Design review of a nanobody against a Bacillaceae Suppressor of fused-like domain-containing protein

Target sequence: MWPFKKRQKVSGSGAPVYKYESKETKFEGVRDYDFEAKEKFEHHIETYIGKINGVFHEIVSNLVHLDVYHVAPTPEKPFHTLVTHGMSDLAMDVPPGAEDWRFAELVCFLPKEYDISDDAFQDDRNYWPIGNLKFLARFPHEYNTWLAYGHTLQNGNPIQPFTSGTKLCASLLIPPTIVDGKFFSLKVRDDKNIFIYNVMPIYKEEMDYKMEHGVDNLCERFDLFGVNDIYNLNRMNTCK

Starting nanobody sequence: EVQLVESGGGLVQAGGSLRLSCVASGIGARLNSMAWYRQPPGNERDWVATIMYRRIFYADSVKGRFTVSRDNAKNTLYLQMNSLEPEDTATYYCWDLSEVIWGQGTLVTVSS

Predicted starting complex, target first:
Amino acid sequence: MWPFKKRQKVSGSGAPVYKYESKETKFEGVRDYDFEAKEKFEHHIETYIGKINGVFHEIVSNLVHLDVYHVAPTPEKPFHTLVTHGMSDLAMDVPPGAEDWRFAELVCFLPKEYDISDDAFQDDRNYWPIGNLKFLARFPHEYNTWLAYGHTLQNGNPIQPFTSGTKLCASLLIPPTIVDGKFFSLKVRDDKNIFIYNVMPIYKEEMDYKMEHGVDNLCERFDLFGVNDIYNLNRMNTCK
Amino acid sequence: EVQLVESGGGLVQAGGSLRLSCVASGIGARLNSMAWYRQPPGNERDWVATIMYRRIFYADSVKGRFTVSRDNAKNTLYLQMNSLEPEDTATYYCWDLSEVIWGQGTLVTVSS
């Protein structure tokens, strides 16, 4: 078909049906660091979350230089915070009309008891939150697409739990809810706003519910059952 | 098939107030992630406000003057605009982030 002998699939409306190709379709990005944004982003974290205690460096990145910042728990904020930096150095491929939403970073929140030591992170069963953040931060650039509010990504194909001992198996992007709402967005310049999405691990039934009923209805169920941003591998499945 | 229709625009003197409505209609219509934008005459569209579940975000230029709300039973998003200034003159659009759908717009003119 391709060079074009095997025909692309076409939907019932006649529109092409695009499949995301593997890594080979992702070389269109620009690998520039936005140093002004980095400085403002670090100040933003320190203003609304706390002192940056560490950085998990990406040794090799094909599209962006990606780091994960760590803010340790305090009595006032009794959770670990992991925030990506570098995803927003490259604009996502957004639909026409969504240009203001083309820059993003990701955050997740771990229980204060979570073992984030270097030794514990040698175990993939414990490292998975950082692995998932890094995967999601590269995803829109590798697949020429975007991530925004209410978007979900399943873990693997076929879908797999993130780690042993849980059925959590997909990521949902929503604004952070356990910190000051001003953390959600950062204006770097007139033409660059960065939106910082909480990566919430969800169950298959919750992903299906979101697809049928919308993200706001799923968020309402989270509120009803006391589910918040802090990771809990054994939390109630709100849609079972 | 989902449509967004804005209304409530008109002529108002500086310092006045208006309330804009955006009605979502069609099969499966929902008010999920919604935003207000405005396009001043001869200029690009500017972001005004966004609602995501229970969080509402405002552009600095409208904070304290504009309020977003919604009525899910009526599939209607509102923009209450107070203390209007001539620089608020624009066509106002509602926008659905998830479907990437724009309304037709409603013109607000603020006279000095």

The site combined a hydrophobic surface (target W101, W146, Y149, P175 and F184) with an acidic helix (target D216, E220 and D223). The binder's CDR2 spanned both, CDR3 lay against the two tryptophans and the target's P95 to A98 loop, and CDR1 reached target E212 and H213. Numbering is sequential along each chain, without an antibody scheme. All structures and outcomes were computed, and none was measured experimentally.

Variant 1. In the presence of L97->D, predicted binding appeared greatly diminished relative to the starting design. This CDR3 leucine had rested against target W101 and W146. The variant could not be placed reliably, but burying a carboxylate between aromatic rings would plausibly be costly.

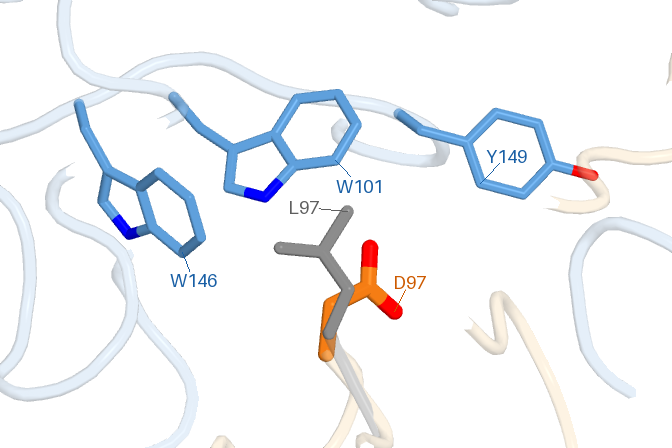
L97->D, with the old side chain in gray, the new one in orange, and target W101, W146 and Y149 in blue. In every panel, a dashed line is a polar contact in that particular model; some don't hold up in repeat predictions, and the text doesn't count them.

Variant 2. For N32->Y + L97->F, binding was expected to be weaker than that of the current lead, still the starting design. Binder N32 in CDR1 had grazed target G214 to D216. Either new ring may have crowded its surroundings, but no dependable structure emerged to show which.

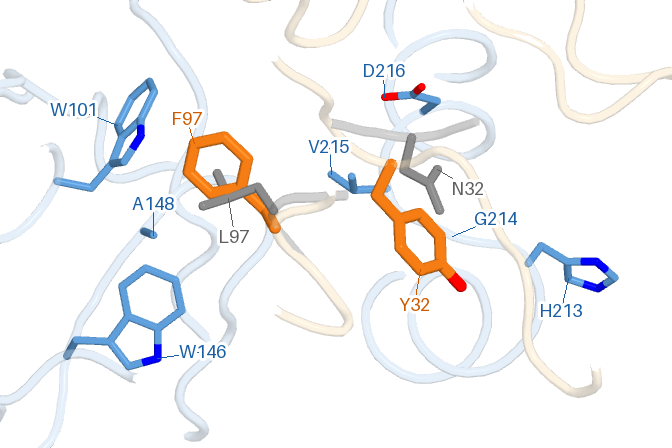
N32->Y + L97->F, with target W101, W146 and G214 to D216.

Variant 3. S33->L + M52->F probably impaired binding severely, according to the prediction. Binder S33 in CDR1 had touched target Y149, while M52 in CDR2 had met target W101, Y149, P175 and F184. Extra bulk around that tyrosine was a possible cause, although the variant's placement was uncertain.

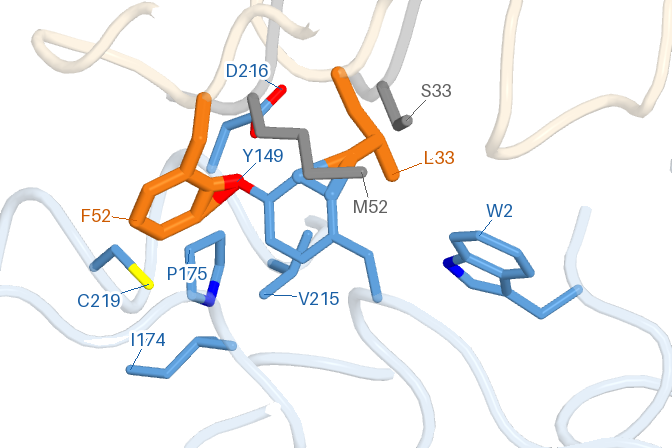
S33->L + M52->F, with target Y149, I174 and P175.

Variant 4. The next combination modelled was S33->Y + R55->P + L97->K, and it appeared to impair binding greatly. No reliable pose resulted. Proline could not have reproduced the hydrogen bonds from CDR2's R55 to the backbone of target P176, T177 and V179, and the other substitutions brought bulk and charge to positions facing aromatic rings.

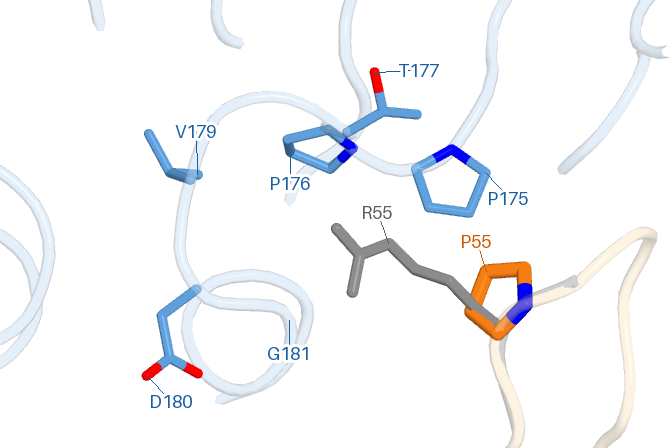
R55->P laid onto the earlier design's pose, with target P176, T177 and V179.

Variant 5. T50->F + Y53->N was expected to weaken binding. In CDR2, T50 had contacted target W101, and Y53 had lain along the acidic helix, hydrogen bonding to target D223. Asparagine was probably too short to do likewise, but the new geometry was unresolved and either substitution could have been responsible.

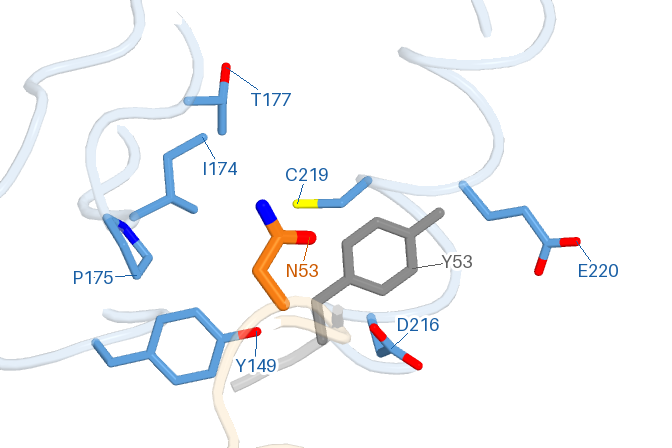
Y53->N, with target D216, C219 and E220.

Variant 6. In the modelled complex, R55->W bound far more favorably than the current lead and replaced it. Arginine's hydrogen bonds to the target backbone gave way to packing against target Y149, I174, P175, T177 and C219, and binder F57 gained contact with target P175. The broad indole likely suited this largely nonpolar patch better than a charged side chain.

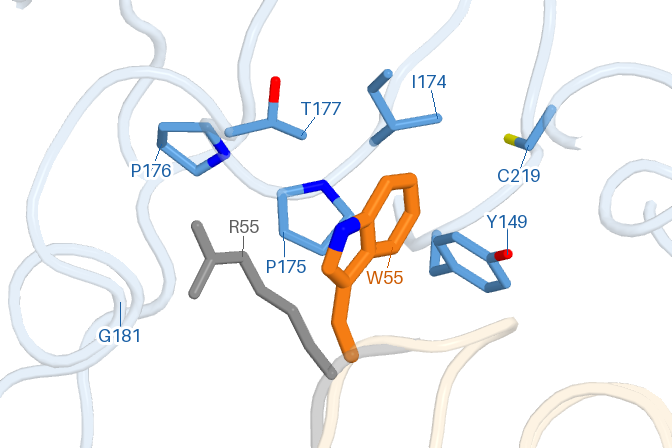
R55->W, with target Y149, I174, P175, T177 and C219.

Variant 7. With F57->Y + L97->M, predicted binding appeared enhanced, and both were carried forward. Binder Y57 in CDR2 kept target F184 but lost P175, while binder M97 kept target W101 and Y149 but lost W146. These contacts did not explain the gain.

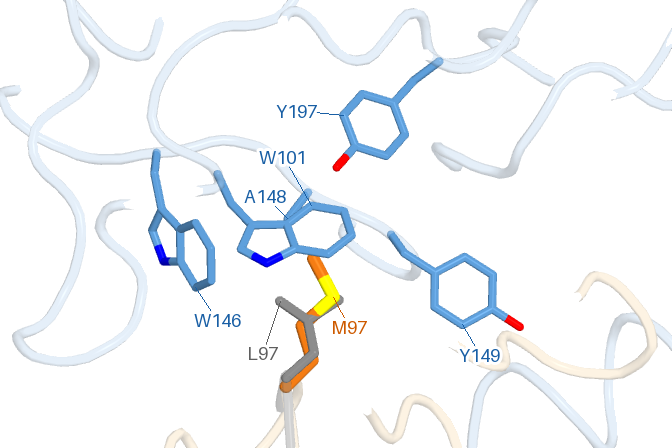
L97->M, with target W101, W146 and Y149.

Variant 8. For R30->K + Y53->V + V100->F, expected binding was far weaker than the current lead's. CDR1's R30 had hydrogen bonded to the backbone of target E212 and H213, and CDR3's V100 had met target P95, G97 and W146. Losing binder Y53's ring and hydroxyl may have mattered, but there was no trustworthy pose to examine.

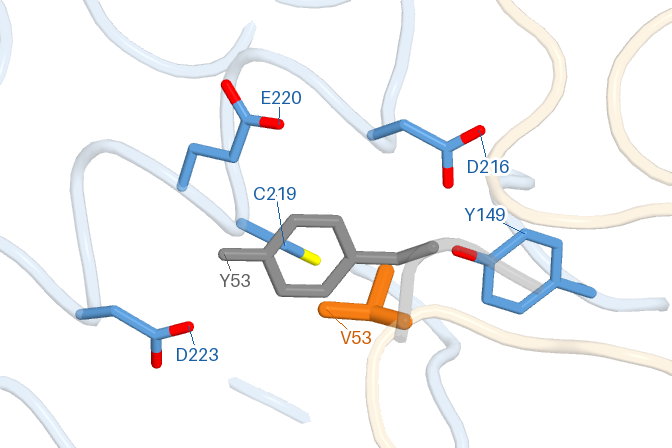
Y53->V, with target D216, C219, E220 and D223.

Variant 9. N32->D + S98->Q probably made no difference to computed binding and was not kept. Binder D32 hydrogen bonded to the backbone of target V215, and CDR3's Q98 and W95 to that of target Y149 and G97, respectively. Repulsion between binder D32 and target D216 may have offset these additions.

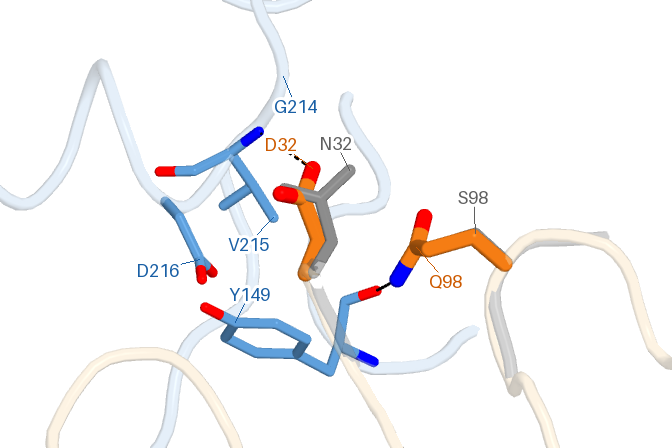
N32->D + S98->Q, with target Y149, V215 and D216.

Variant 10. Y53->W was modelled alone and appeared to impair binding. Tryptophan retained the packing along the acidic helix and the backbone hydrogen bond with target D216, but lost the bond to target D223. This suggested that tyrosine's hydroxyl supplied something a larger ring could not.

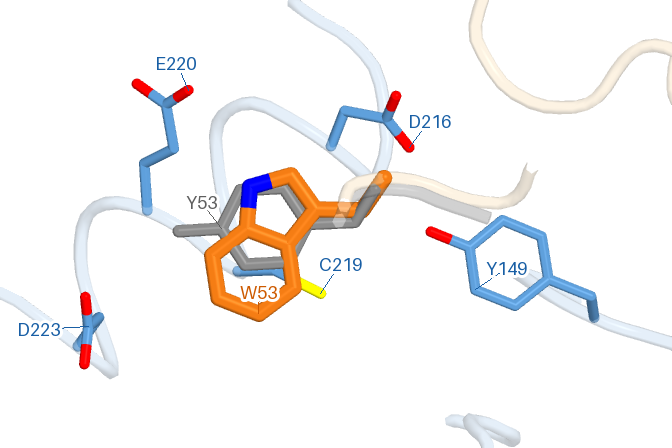
Y53->W, with target D216, C219, E220 and D223.

Variant 11. L31->H + Y57->I was expected to leave binding about as it was, so the current lead stayed. Binder H31 in CDR1 made fuller contact with target D216, and binder I57 still met target F184, suggesting that a ring was unnecessary there. Binder R30 lost its bond to target H213, and binder V100 its contact with target W146.

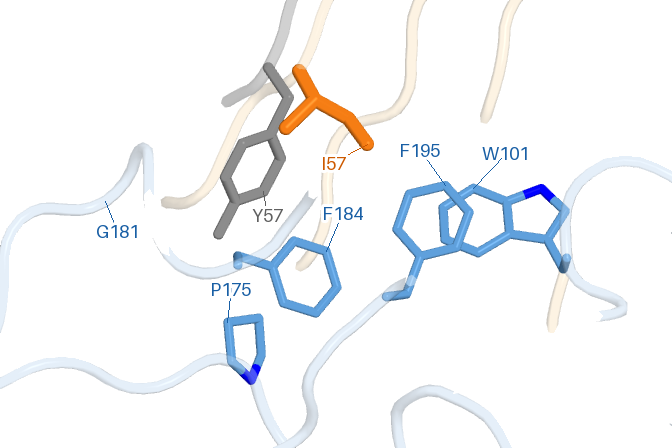
Y57->I, with target W101, P175 and F184.

Variant 12. In the computed complex, R30->Y + W95->P bound far less favorably than the current lead. Neither new residue held a steady target contact, and binder W55 lost target Y149. CDR3's W95 had covered target G97, A98 and W101, so proline removed a broad packing surface and may also have distorted the loop.

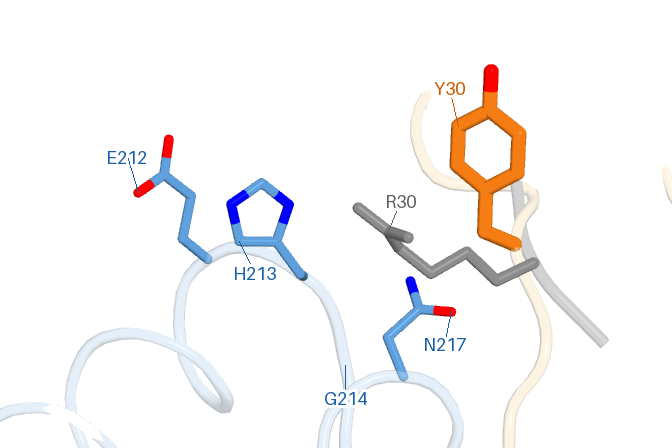
R30->Y, with target E212, H213 and G214.

Variant 13. In the presence of R30->L + Y53->N + W95->F, predicted binding appeared sharply diminished. Binder L30 only brushed target G214, N53 kept only target D216, and F95 only target G97. Binder W55 also lost target I174. Thinner contact across all three loops was the likely cause.

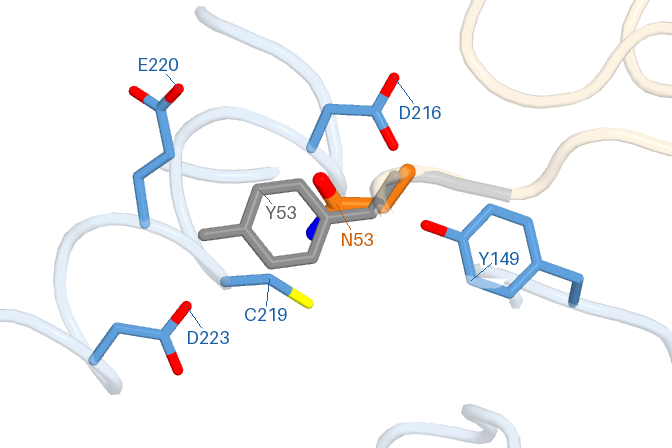
Y53->N, with target D216, C219, E220 and D223.

Variant 14. For R30->F, binding was expected to be on par with that of the current lead, which was retained. Phenylalanine lay against target H213 without arginine's hydrogen bonds, while binder W95 gained one to the backbone of target G97. Arginine thus seemed replaceable, pointing tentatively to W95->P as the greater problem in variant 12.

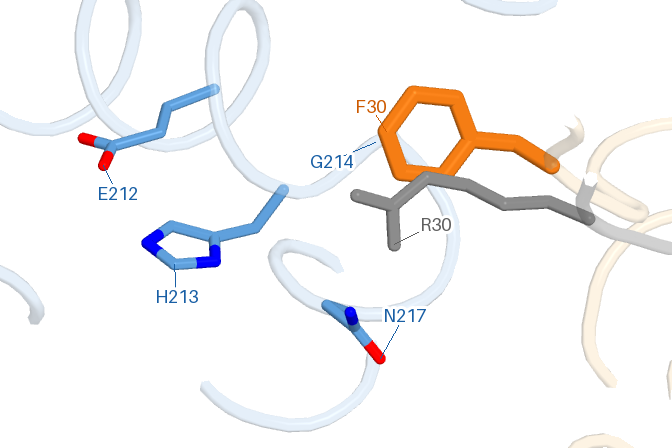
R30->F, with target E212, H213 and G214.

Variant 15. S33->G + M52->L + R54->K probably improved binding, as modelled, and all three entered the current lead. Binder G33 scarcely reached target Y149, L52 kept target Y149, P175 and F184 but lost W101, and CDR2's K54 preserved the salt bridge to target D223. Binder N32 gained packing and a hydrogen bond with target V215, perhaps because glycine let CDR1 settle differently. Some contacts disappeared, including binder W55's with target Y149, and no single substitution could be credited.

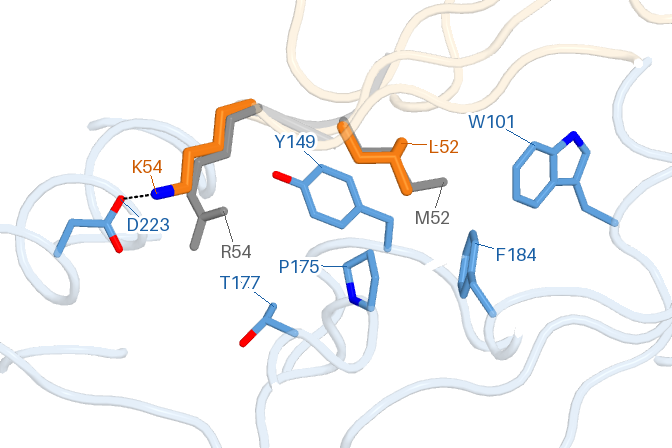
M52->L + R54->K, with target Y149, P175, F184 and D223.

Variant 16. When G33->V + Y57->W was modelled, it appeared to impair binding greatly. Binder V33 pressed against target Y149 and W57 added target P175, yet binder R30 and N32 lost their bonds to the backbone of target E212 and V215, respectively. Valine may have displaced CDR1, although tryptophan could not be ruled out.

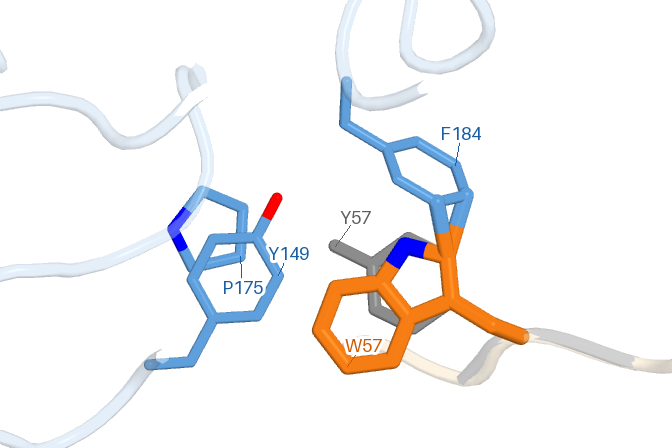
Y57->W, with the old binder laid onto the new pose beside target Y149, P175 and F184.

Variant 17. N32->D + Y57->F was expected to leave binding essentially unchanged and was not adopted. Binder D32 kept the bond to target V215 but lost those to target D216, whose like charge lay close by. Binder F57 still contacted target F184, suggesting that the tyrosine hydroxyl mattered little here.

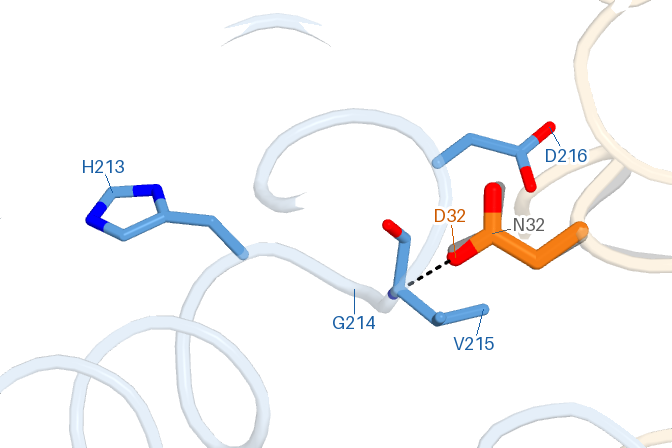
N32->D, with target G214, V215 and D216.

The best design was variant 15, carrying S33->G + M52->L + R54->K + R55->W + F57->Y + L97->M. Its interface was confidently modelled, and its predicted binding was far better than the starting design's.

Final sequence: EVQLVESGGGLVQAGGSLRLSCVASGIGARLNGMAWYRQPPGNERDWVATILYKWIYYADSVKGRFTVSRDNAKNTLYLQMNSLEPEDTATYYCWDMSEVIWGQGTLVTVSS

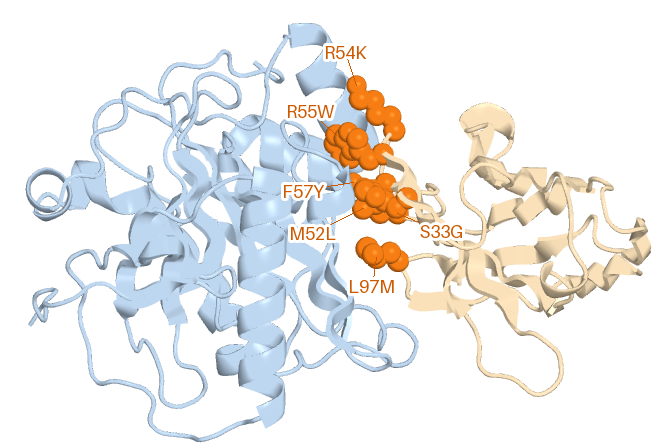
The final complex, with the target in pale blue, the binder in pale orange and the side chains that differ from the start as orange spheres.

Overall, the predictions favored a binder that covered the hydrophobic surface and offered polar partners to the acidic helix. Tryptophan at binder position 55, against target I174, P175, T177 and C219, gave the only gain traced to one substitution. The best design extended that nonpolar cover with L52, W95, M97 and V100. At the helix, tyrosine was preferred at binder position 53, while binder K54 and R70 supplied positive charges for target D223 and D216. Binder position 30 tolerated arginine or phenylalanine, and position 57 tyrosine, phenylalanine or isoleucine. The predictions argued against charge at binder position 97 and against replacing Y53. They also disfavored enlarging binder position 33 or shrinking W95, although that evidence came only from combined substitutions.